# A minibinder against a Lewinellaceae acyltransferase domain

The target is a phospholipid/glycerol acyltransferase domain-containing protein from Lewinellaceae.

Target sequence: MEVVDHNNGDWPDHCIVAVAPHTSNRDFPYGIYSRPVLGVDIHWVGKESLFKWPMGSILRYLGGVPVVRSRRTNFVQSVAEIFKREKVFRLCIAIEGTRSKVERFKTGFYFIALEAGVPIVLTRWDFGNRKLEFSKPFHPTGNIREDFDFIYRHFDGIKGLVPENSFTYDPAVLDALPEVRQ

Starting binder: NEEEERNMRIAKEFVATVRFYLQLAKLLSERGDEEGAEEIRELAREYVRAAFKFARSSGSERALRYLRRHLG

Predicted structure:
């Protein structure tokens, strides 16, 4: 497995690390694979139950943050507030929302980046070529249609661990994007 | 120095990640997913090779000794 870092270890202190394709639960160990190779502290969130014995302390050491699933707060705003208070925070988000083939990405990561004022590192889990590839920081412009056209093209044709569940870009999906208020 | 401390932090994270993989493989085996367990054990072996490649290319004898002690 090759790690390709277009940042050469010089990452912004605050960013979203948007990953795709995520086609299997077995992809997660490969996400962990990249951390020491990059030399970059990347955080990720998981269900509280994942952080119980025996793996809890190891997973926290590897950047894991337990979250209690709560619907009392706006998730986008809650994450944006973490960026404001933490000196270093690089949040890894799988943008498909499921391991099955999807036609479109979820948009939460984009709105988090806009709200927090942070760039996005677009991360290809290119299992077809045995690569984990990290882009230079992408700065959302607020033109969601143009930004998502770029994002979708970035991930188009990349084969995941389960290739038949990998993403394929159809530009018609841009018509379903939510509006962005300035 | 700062470079040596970074190399040691990276070496320690390689060791922690191998330990995570071995615990995951054990969990998968206990739940009857022996194919998944062996896949993770193979990933662990590849990761150990990556760890030593890192240590040799960094020139850090301290990191190399640490990896030999914990992964060797």
């Amino acid at each position: 497995m090759e790690v390709v870092d277009h940042n050469n270890g010089d990452w912004p202190d605050h960013c979203i690390v948007a990953v795709a394709p995520h086609t299997s639960n077995r992809d997660f160990p490969y996400g962990i694979y990249s951390r020491p190779v990059l030399g970059v502290d990347i955080h990720w969130v998981g269900k509280e139950s994942l952080f119980k014995w025996p793996m809890g302390s190891i997973l926290r050491y590897l950047g894991g943050v337990p979250v209690v699933r709560s619907r009392r707060t706006n998730f986008v705003q809650s994450v944006a507030e973490i960026f404001k208070r933490e000196k270093v925070f690089r949040l890894c988000i799988a943008i498909e929302g499921t391991r099955s083939k999807v036609e479109r990405f979820k948009t939460g990561f984009y709105f988090i980046a806009l709200e927090a004022g942070v760039p996005i590192v677009l991360t290809r889990w290119d299992f077809g070529n045995r690569k984990l590839e990290f882009s230079k920081p992408f700065h959302p412009t607020g033109n969601i249609r143009e930004d998502f056209d770029f994002i979708y093209r970035h991930f188009d044709g990349i084969k995941g661990l389960v290739p038949e569940n990998s993403f394929t870009y159809d530009p018609a999906v841009l018509d379903a994007l939510p509006e962005v208020r300035q | 120095n700062e470079e040596e401390e970074r190399n040691m932090r990276i070496a320690k994270e390689f060791v922690a990640t191998v330990r995570f993989y071995l615990q995951l493989a054990k969990l998968l085996s206990e739940r009857g997913d022996e194919e998944g367990a062996e896949e993770i054990r193979e990933l662990a072996r590849e990761y150990v090779r990556a760890a030593f490649k890192f240590a040799r290319s960094s020139g850090s004898e301290r990191a190399l000794r640490y990896l030999r002690r914990h992964l060797g």

All structures and effects on binding described here are computed predictions, not measurements.

## The binder's two helices

Round 1 puts histidine in place of Tyr21 in the binder's first helix and phenylalanine in place of Gly36 in its second. The starting design has no reliable placement on the target, so neither old residue has an assignable partner. Predicted binding is essentially unchanged. The variant also finds no definite position, and the starting design remains the template, the best design so far and the basis for the next mutations.

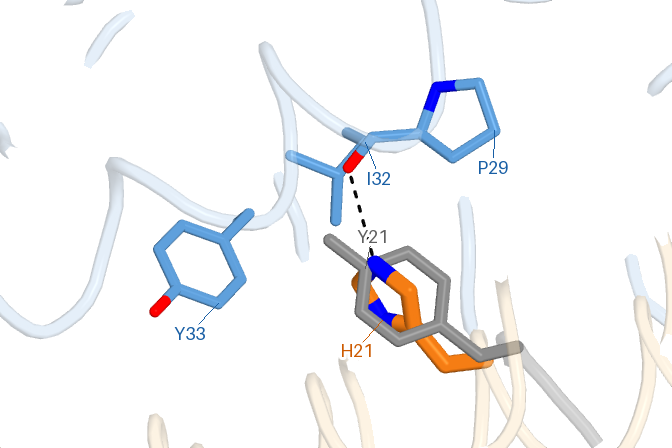
Histidine in place of Tyr21 near target Pro29, Ile32 and Tyr33, with the old side chain gray, the new one orange and target residues blue. Throughout, dashed lines are the polar contacts of just the one model drawn; some don't hold up in repeat predictions, and the text doesn't count them.

Round 2 tries lysine in place of Leu43 and tyrosine in place of Glu46, both in the second helix and without known contacts. Predicted binding is weaker, and the template stays. With neither design reliably placed, contacts cannot explain the difference.

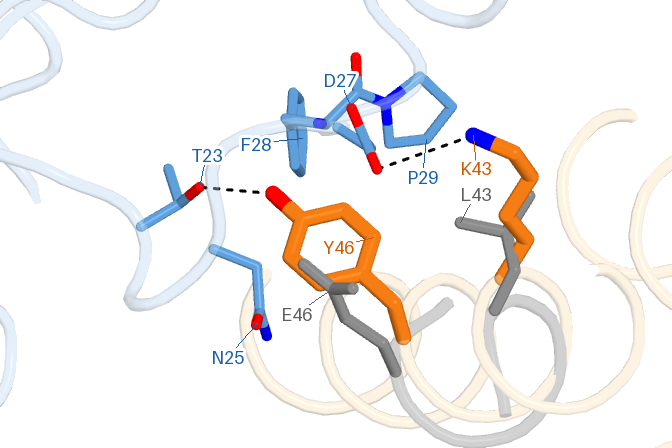
Lysine in place of Leu43 and tyrosine in place of Glu46, with target Thr23, Asn25, Asp27, Phe28 and Pro29.

## The middle of the first helix

In round 3, the binder takes methionine in place of Phe20 and phenylalanine in place of Tyr21, again with no established contacts to lose. Predicted binding is stronger, and this variant becomes the template. It has a defined position, with Met20 against the target's Ile58 and Tyr61, and Phe21 against its Ile32 and Leu62. Removing the tyrosine hydroxyl plausibly suits these nonpolar neighbors, although the two mutations cannot be judged separately.

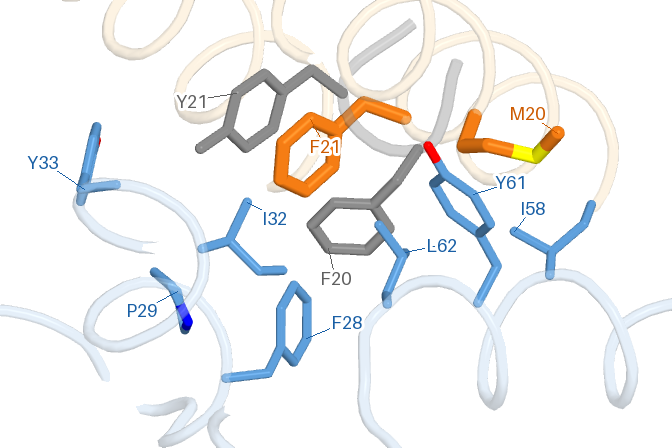
Methionine in place of Phe20 and phenylalanine in place of Tyr21, with target Phe28, Pro29, Ile32, Tyr33, Ile58, Tyr61 and Leu62.

Round 4 combines phenylalanine in place of Met20 with proline in place of Leu27. The methionine rests on target Ile58 and Tyr61, the leucine on target Pro54 and Met55. The pair makes predicted binding much weaker and is dropped. The binder loses its defined position. Proline is the likelier cause, since it lacks the backbone amide hydrogen that a helix uses and also removes leucine's reach.

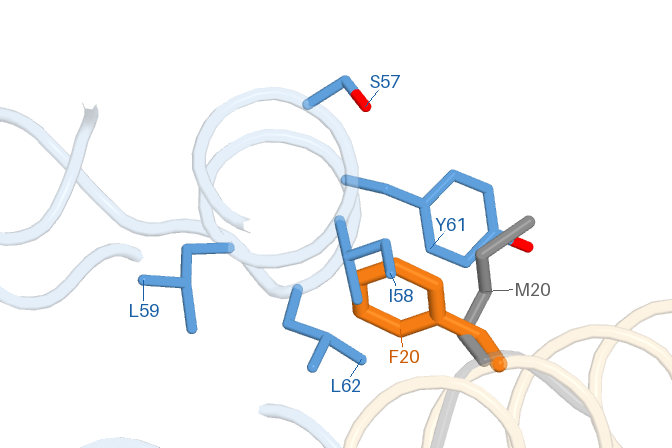
Phenylalanine in place of Met20, with target Ser57, Ile58, Leu59, Tyr61 and Leu62.

Round 5 again puts phenylalanine in place of Met20, now with alanine in place of Tyr47. That second-helix tyrosine lies against the target's Ile32 and Tyr33 and hydrogen-bonds to the Ile32 backbone. Predicted binding is much stronger, and both mutations enter the template. The binder shifts, and Phe20 nestles among target Phe28, Ile32, Met55, Ile58, Leu59 and Leu62, while Ala47 touches Tyr33. The binder's Arg6 and Ile10 now reach target Gly39, and its Glu13 reaches Leu62, though Phe21, Leu24 and Leu27 give up some contacts. A smaller residue at 47 may let the ring at 20 settle into this hydrophobic pocket. The result also supports blaming proline in round 4.

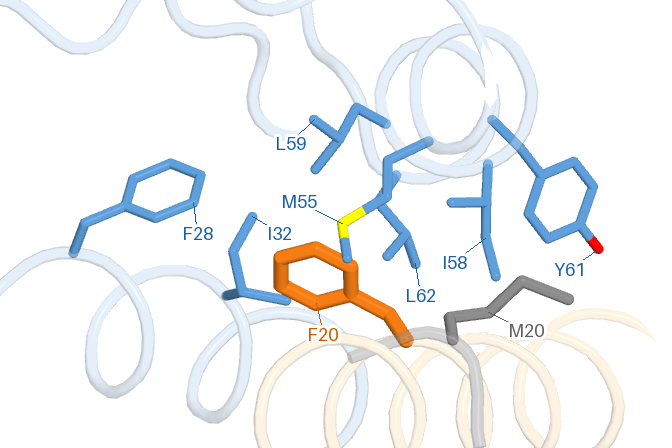
Phenylalanine in place of Met20, with target Phe28, Ile32, Met55, Ile58, Leu59, Tyr61 and Leu62.

## Around the target's Pro29, Ile32 and Tyr33

Round 6 introduces aspartate in place of Thr17 and tyrosine in place of Phe21. The threonine only grazes target Ile32, Tyr33, Pro36 and Leu62, while the phenylalanine presses against Pro29, Ile32 and Tyr33. Predicted binding becomes much weaker, so the template is kept. No dependable placement remains. Both mutations bring polarity to a largely nonpolar surface, where a charge or hydroxyl could lose water without finding a new partner.

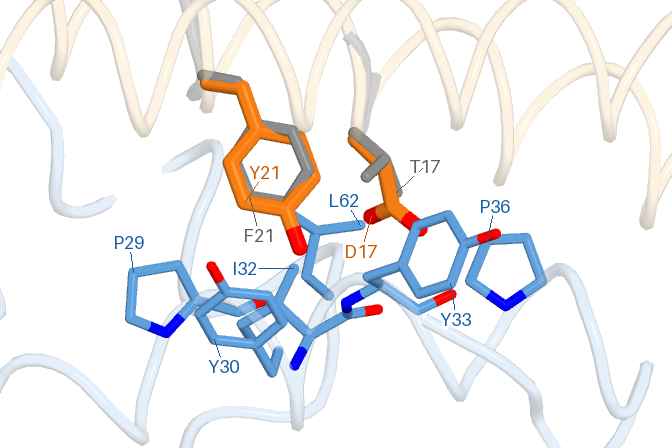
Aspartate in place of Thr17 and tyrosine in place of Phe21, with target Pro29, Tyr30, Ile32, Tyr33, Pro36 and Leu62.

In round 7, tyrosine in place of Phe21 is paired with aspartate in place of Ala47. Both old residues touch the target's Tyr33. Much weaker predicted binding rules this variant out, and its position is uncertain. Every design with Tyr21 has lacked a defined placement, which casts suspicion on the hydroxyl, but a charge crowded against Tyr33 could also contribute.

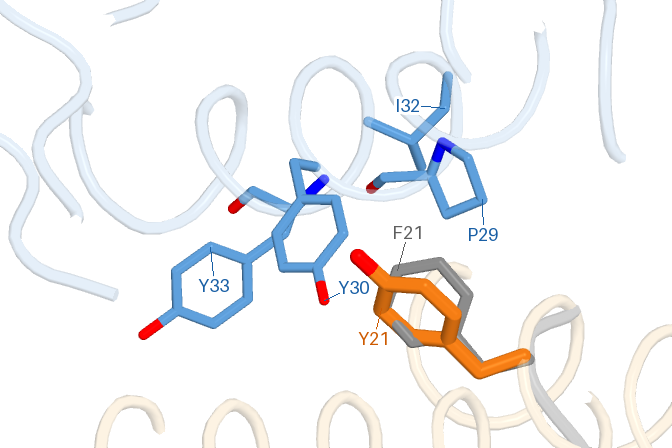
Tyrosine in place of Phe21, with target Pro29, Tyr30, Ile32 and Tyr33.

Round 8 places proline in place of Phe14, which covers target Pro36 and Val37, and glutamine in place of Phe21, the partner of target Pro29, Ile32 and Tyr33. The template holds, as predicted binding is far weaker. The variant has no settled position. It gives up two aromatic rings and puts proline inside a helix, so lost packing and a distorted backbone are both plausible causes.

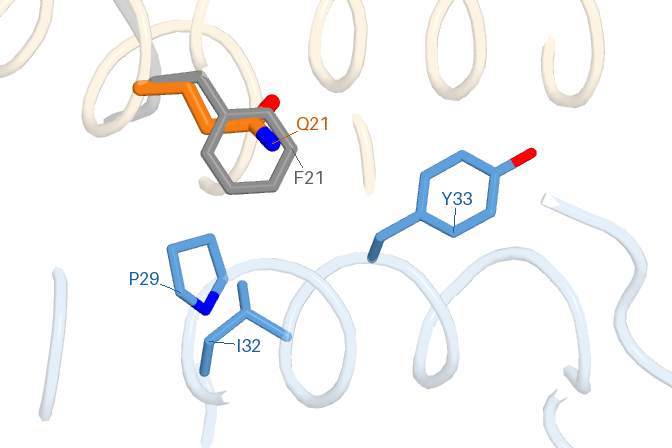
Glutamine in place of Phe21, with target Pro29, Ile32 and Tyr33.

Round 9 uses aspartate in place of Glu46 and arginine in place of Ala47. Both old residues lie against target Tyr33, and the glutamate also hydrogen-bonds to the backbone of target Met1. Predicted binding is much weaker, and neither mutation is kept. Yet both new side chains hydrogen-bond to Tyr33, and the binder's Thr17 gains contact with target Ile32. The Met1 bond disappears, as do the contacts of binder Arg6 and Ile10 with Gly39 and of Glu13 with Leu62. The new hydrogen bonds apparently fail to repay a poorer fit elsewhere.

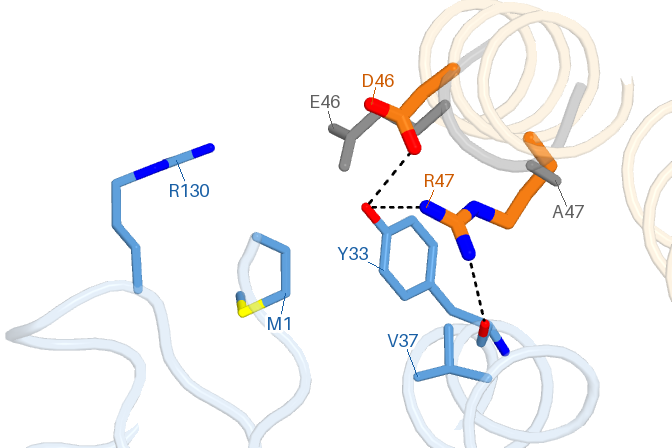
Aspartate in place of Glu46 and arginine in place of Ala47, with target Met1, Tyr33, Val37 and Arg130.

Round 10 brings glutamate in place of Phe21 and glutamine in place of Glu39. The ring sits on target Pro29, Ile32 and Tyr33, while Glu39 forms a salt bridge with target Arg26 and a hydrogen bond with Tyr30. Again predicted binding is far weaker, leaving the template unchanged. The binder cannot be placed with any certainty. Adding a charge at a nonpolar patch and removing one from a salt bridge could each be responsible.

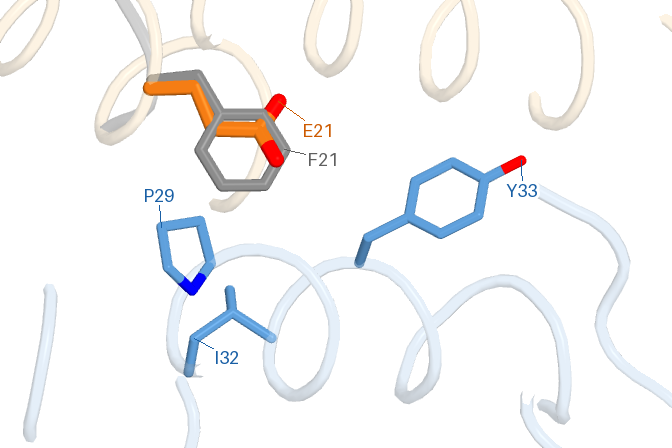
Glutamate in place of Phe21, with target Pro29, Ile32 and Tyr33.

## The pocket beside the target's Ile58

Round 11 tests arginine in place of Phe20, the occupant of the target's hydrophobic pocket, and tyrosine in place of Glu46, which contacts target Met1 and Tyr33. This combination has much weaker predicted binding and is set aside. It yields no reliable arrangement. Burying arginine's charge is probably costly, although Tyr46 also appeared in the weaker variant of round 2 and may share the blame.

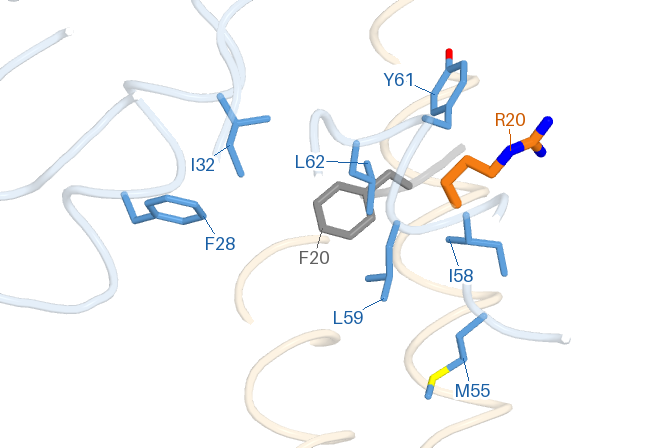
Arginine in place of Phe20, with target Phe28, Ile32, Met55, Ile58, Leu59, Tyr61 and Leu62.

Round 12 has isoleucine in place of Ala16, which touches target Ile58 and Tyr61, and methionine in place of the pocket residue Phe20. Predicted binding turns out much weaker, and the template stands. The binder shifts, with Ile16 touching only Tyr61 and Met20 reaching Ile58, Tyr61 and Leu62 but missing Phe28, Ile32, Met55 and Leu59. The contacts with target Gly39 vanish, though some packing forms elsewhere. Methionine seems to fill the pocket less fully, and the bulkier residue at 16 may hold the helix away.

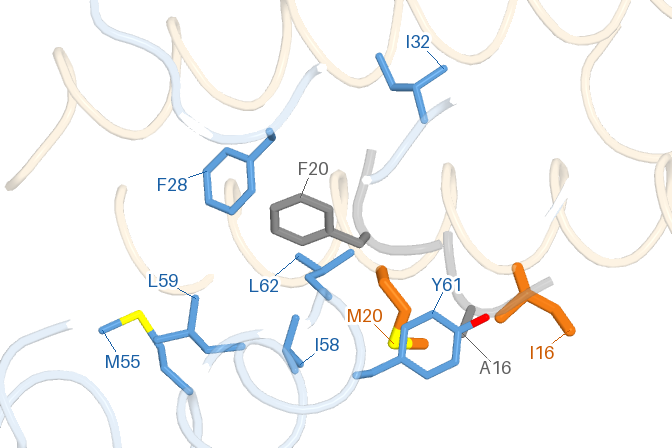
Isoleucine in place of Ala16 and methionine in place of Phe20, with target Phe28, Ile32, Met55, Ile58, Leu59, Tyr61 and Leu62.

## The target's Tyr33 to Gly39 stretch

Round 13 sets glutamine in place of Glu13 and leucine in place of Phe21. The glutamate forms a salt bridge with target Arg35 and leans on Pro36 and Leu62, while the ring meets Pro29, Ile32 and Tyr33. Predicted binding is about the same, so the template is retained. Gln13 hydrogen-bonds to Arg35 and the backbone of target Tyr61. Leu21 keeps only Pro29, but the binder's Thr17 and Leu24 gain packing nearby, while its Arg6 loses the bond to Gly39. These exchanges may balance, suggesting that nonpolar character matters more than aromaticity at 21.

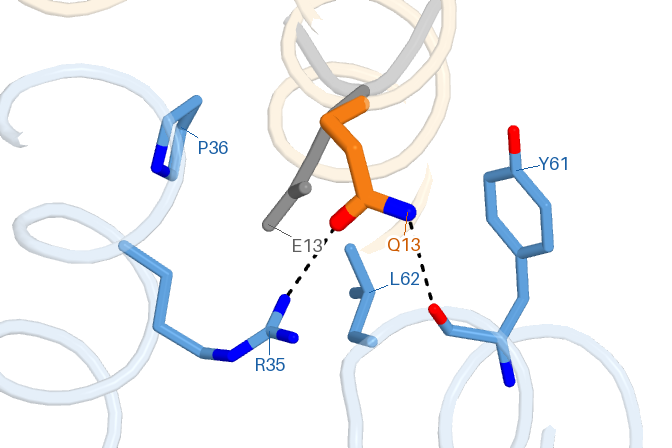
Glutamine in place of Glu13, with target Arg35, Pro36, Tyr61 and Leu62.

Round 14 joins aspartate in place of Arg6, which hydrogen-bonds to the backbone of target Gly39, with leucine in place of Ala47, next to target Tyr33. The result is much weaker predicted binding, and the variant is discarded. Its placement is unresolved. Aspartate cannot donate arginine's hydrogen bond, but round 13 lost that bond at little apparent cost, so crowding by leucine may matter more.

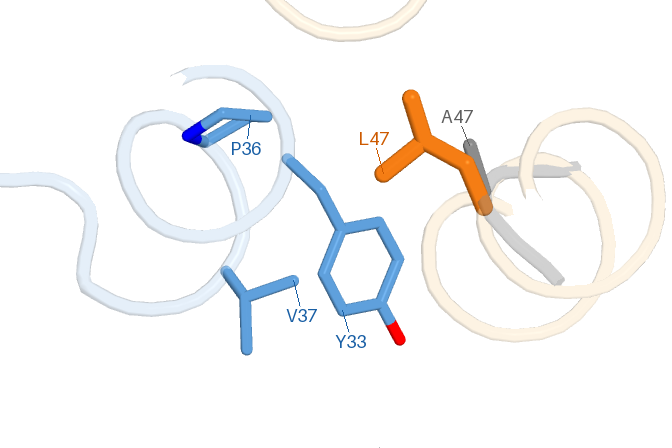
Leucine in place of Ala47, with target Tyr33, Pro36 and Val37.

Round 15 substitutes valine in place of Glu13, the partner of target Arg35, and isoleucine in place of Thr17, which only brushes the surface around target Ile32 and Pro36. Predicted binding is far weaker, and the template carries on. No clear binding position survives. Valine offers Arg35 neither a salt bridge nor a hydrogen bond, and isoleucine may need more room than threonine leaves.

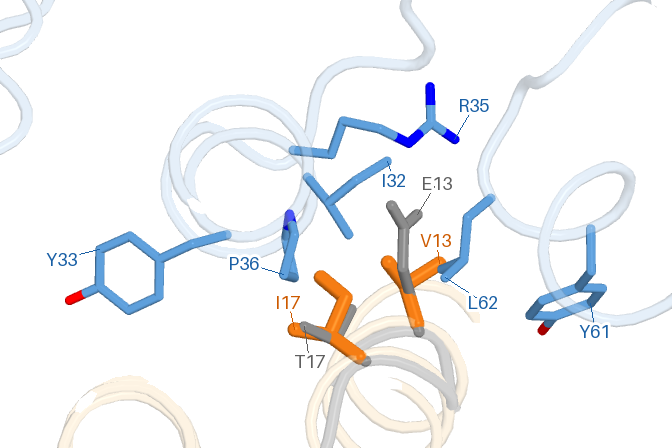
Valine in place of Glu13 and isoleucine in place of Thr17, with target Ile32, Tyr33, Arg35, Pro36, Tyr61 and Leu62.

Round 16 puts serine in place of Arg6, the hydrogen-bond donor to target Gly39, and phenylalanine in place of Leu43, which fits against target Pro29, Tyr30 and Tyr33. With predicted binding much weaker, neither is adopted. Ser6 makes no lasting contact, Phe43 misses Tyr33, and the binder's Glu39 loses its hydrogen bond to Tyr30. The rigid ring may fit this spot less well than leucine, though the serine's share is unknown.

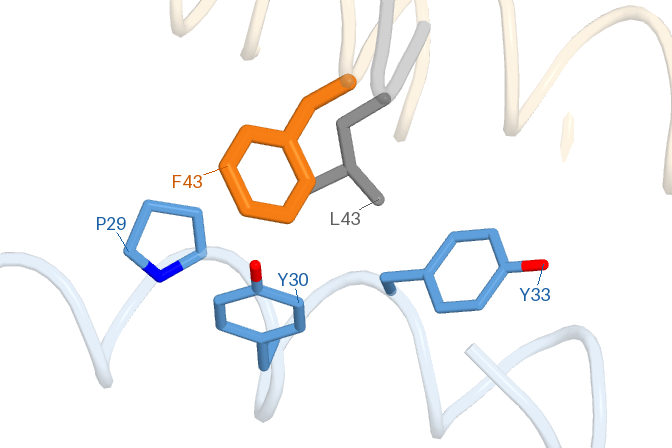
Phenylalanine in place of Leu43, with target Pro29, Tyr30 and Tyr33.

## What this target asks of a binder

The best design overall comes from round 5. It differs from the start by phenylalanine in place of Tyr21 and alanine in place of Tyr47, and its predicted binding is much stronger.

Final binder: NEEEERNMRIAKEFVATVRFFLQLAKLLSERGDEEGAEEIRELAREAVRAAFKFARSSGSERALRYLRRHLG

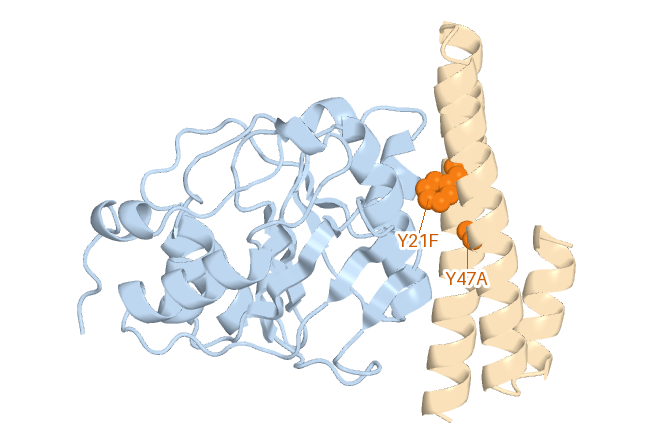
The whole final complex, with the target pale blue, the binder pale orange and side chains that differ from the start as orange spheres.

The predictions favor a hydrophobic center on the binder's first helix: phenylalanine at 20 for the pocket lined by target Phe28, Ile32, Met55, Ile58, Leu59 and Leu62, and a nonpolar residue at 21 over Pro29. Binder Phe14 and Leu27 extend this packing. On the second helix, they favor leucine at 43 and a small alanine at 47 against target Tyr33.

Around this center, the favored binder has a polar partner for target Arg35 at 13, glutamate at 39 for Arg26 and Tyr30, glutamate at 46 for the Met1 backbone, and arginine at 6 for the Gly39 backbone.

Because the mutations came in pairs, individual preferences remain inferences. Taken together, the predictions argue against proline within the first helix, charge at 20, polar groups at 21, and added bulk or charge at 16, 17 and 47.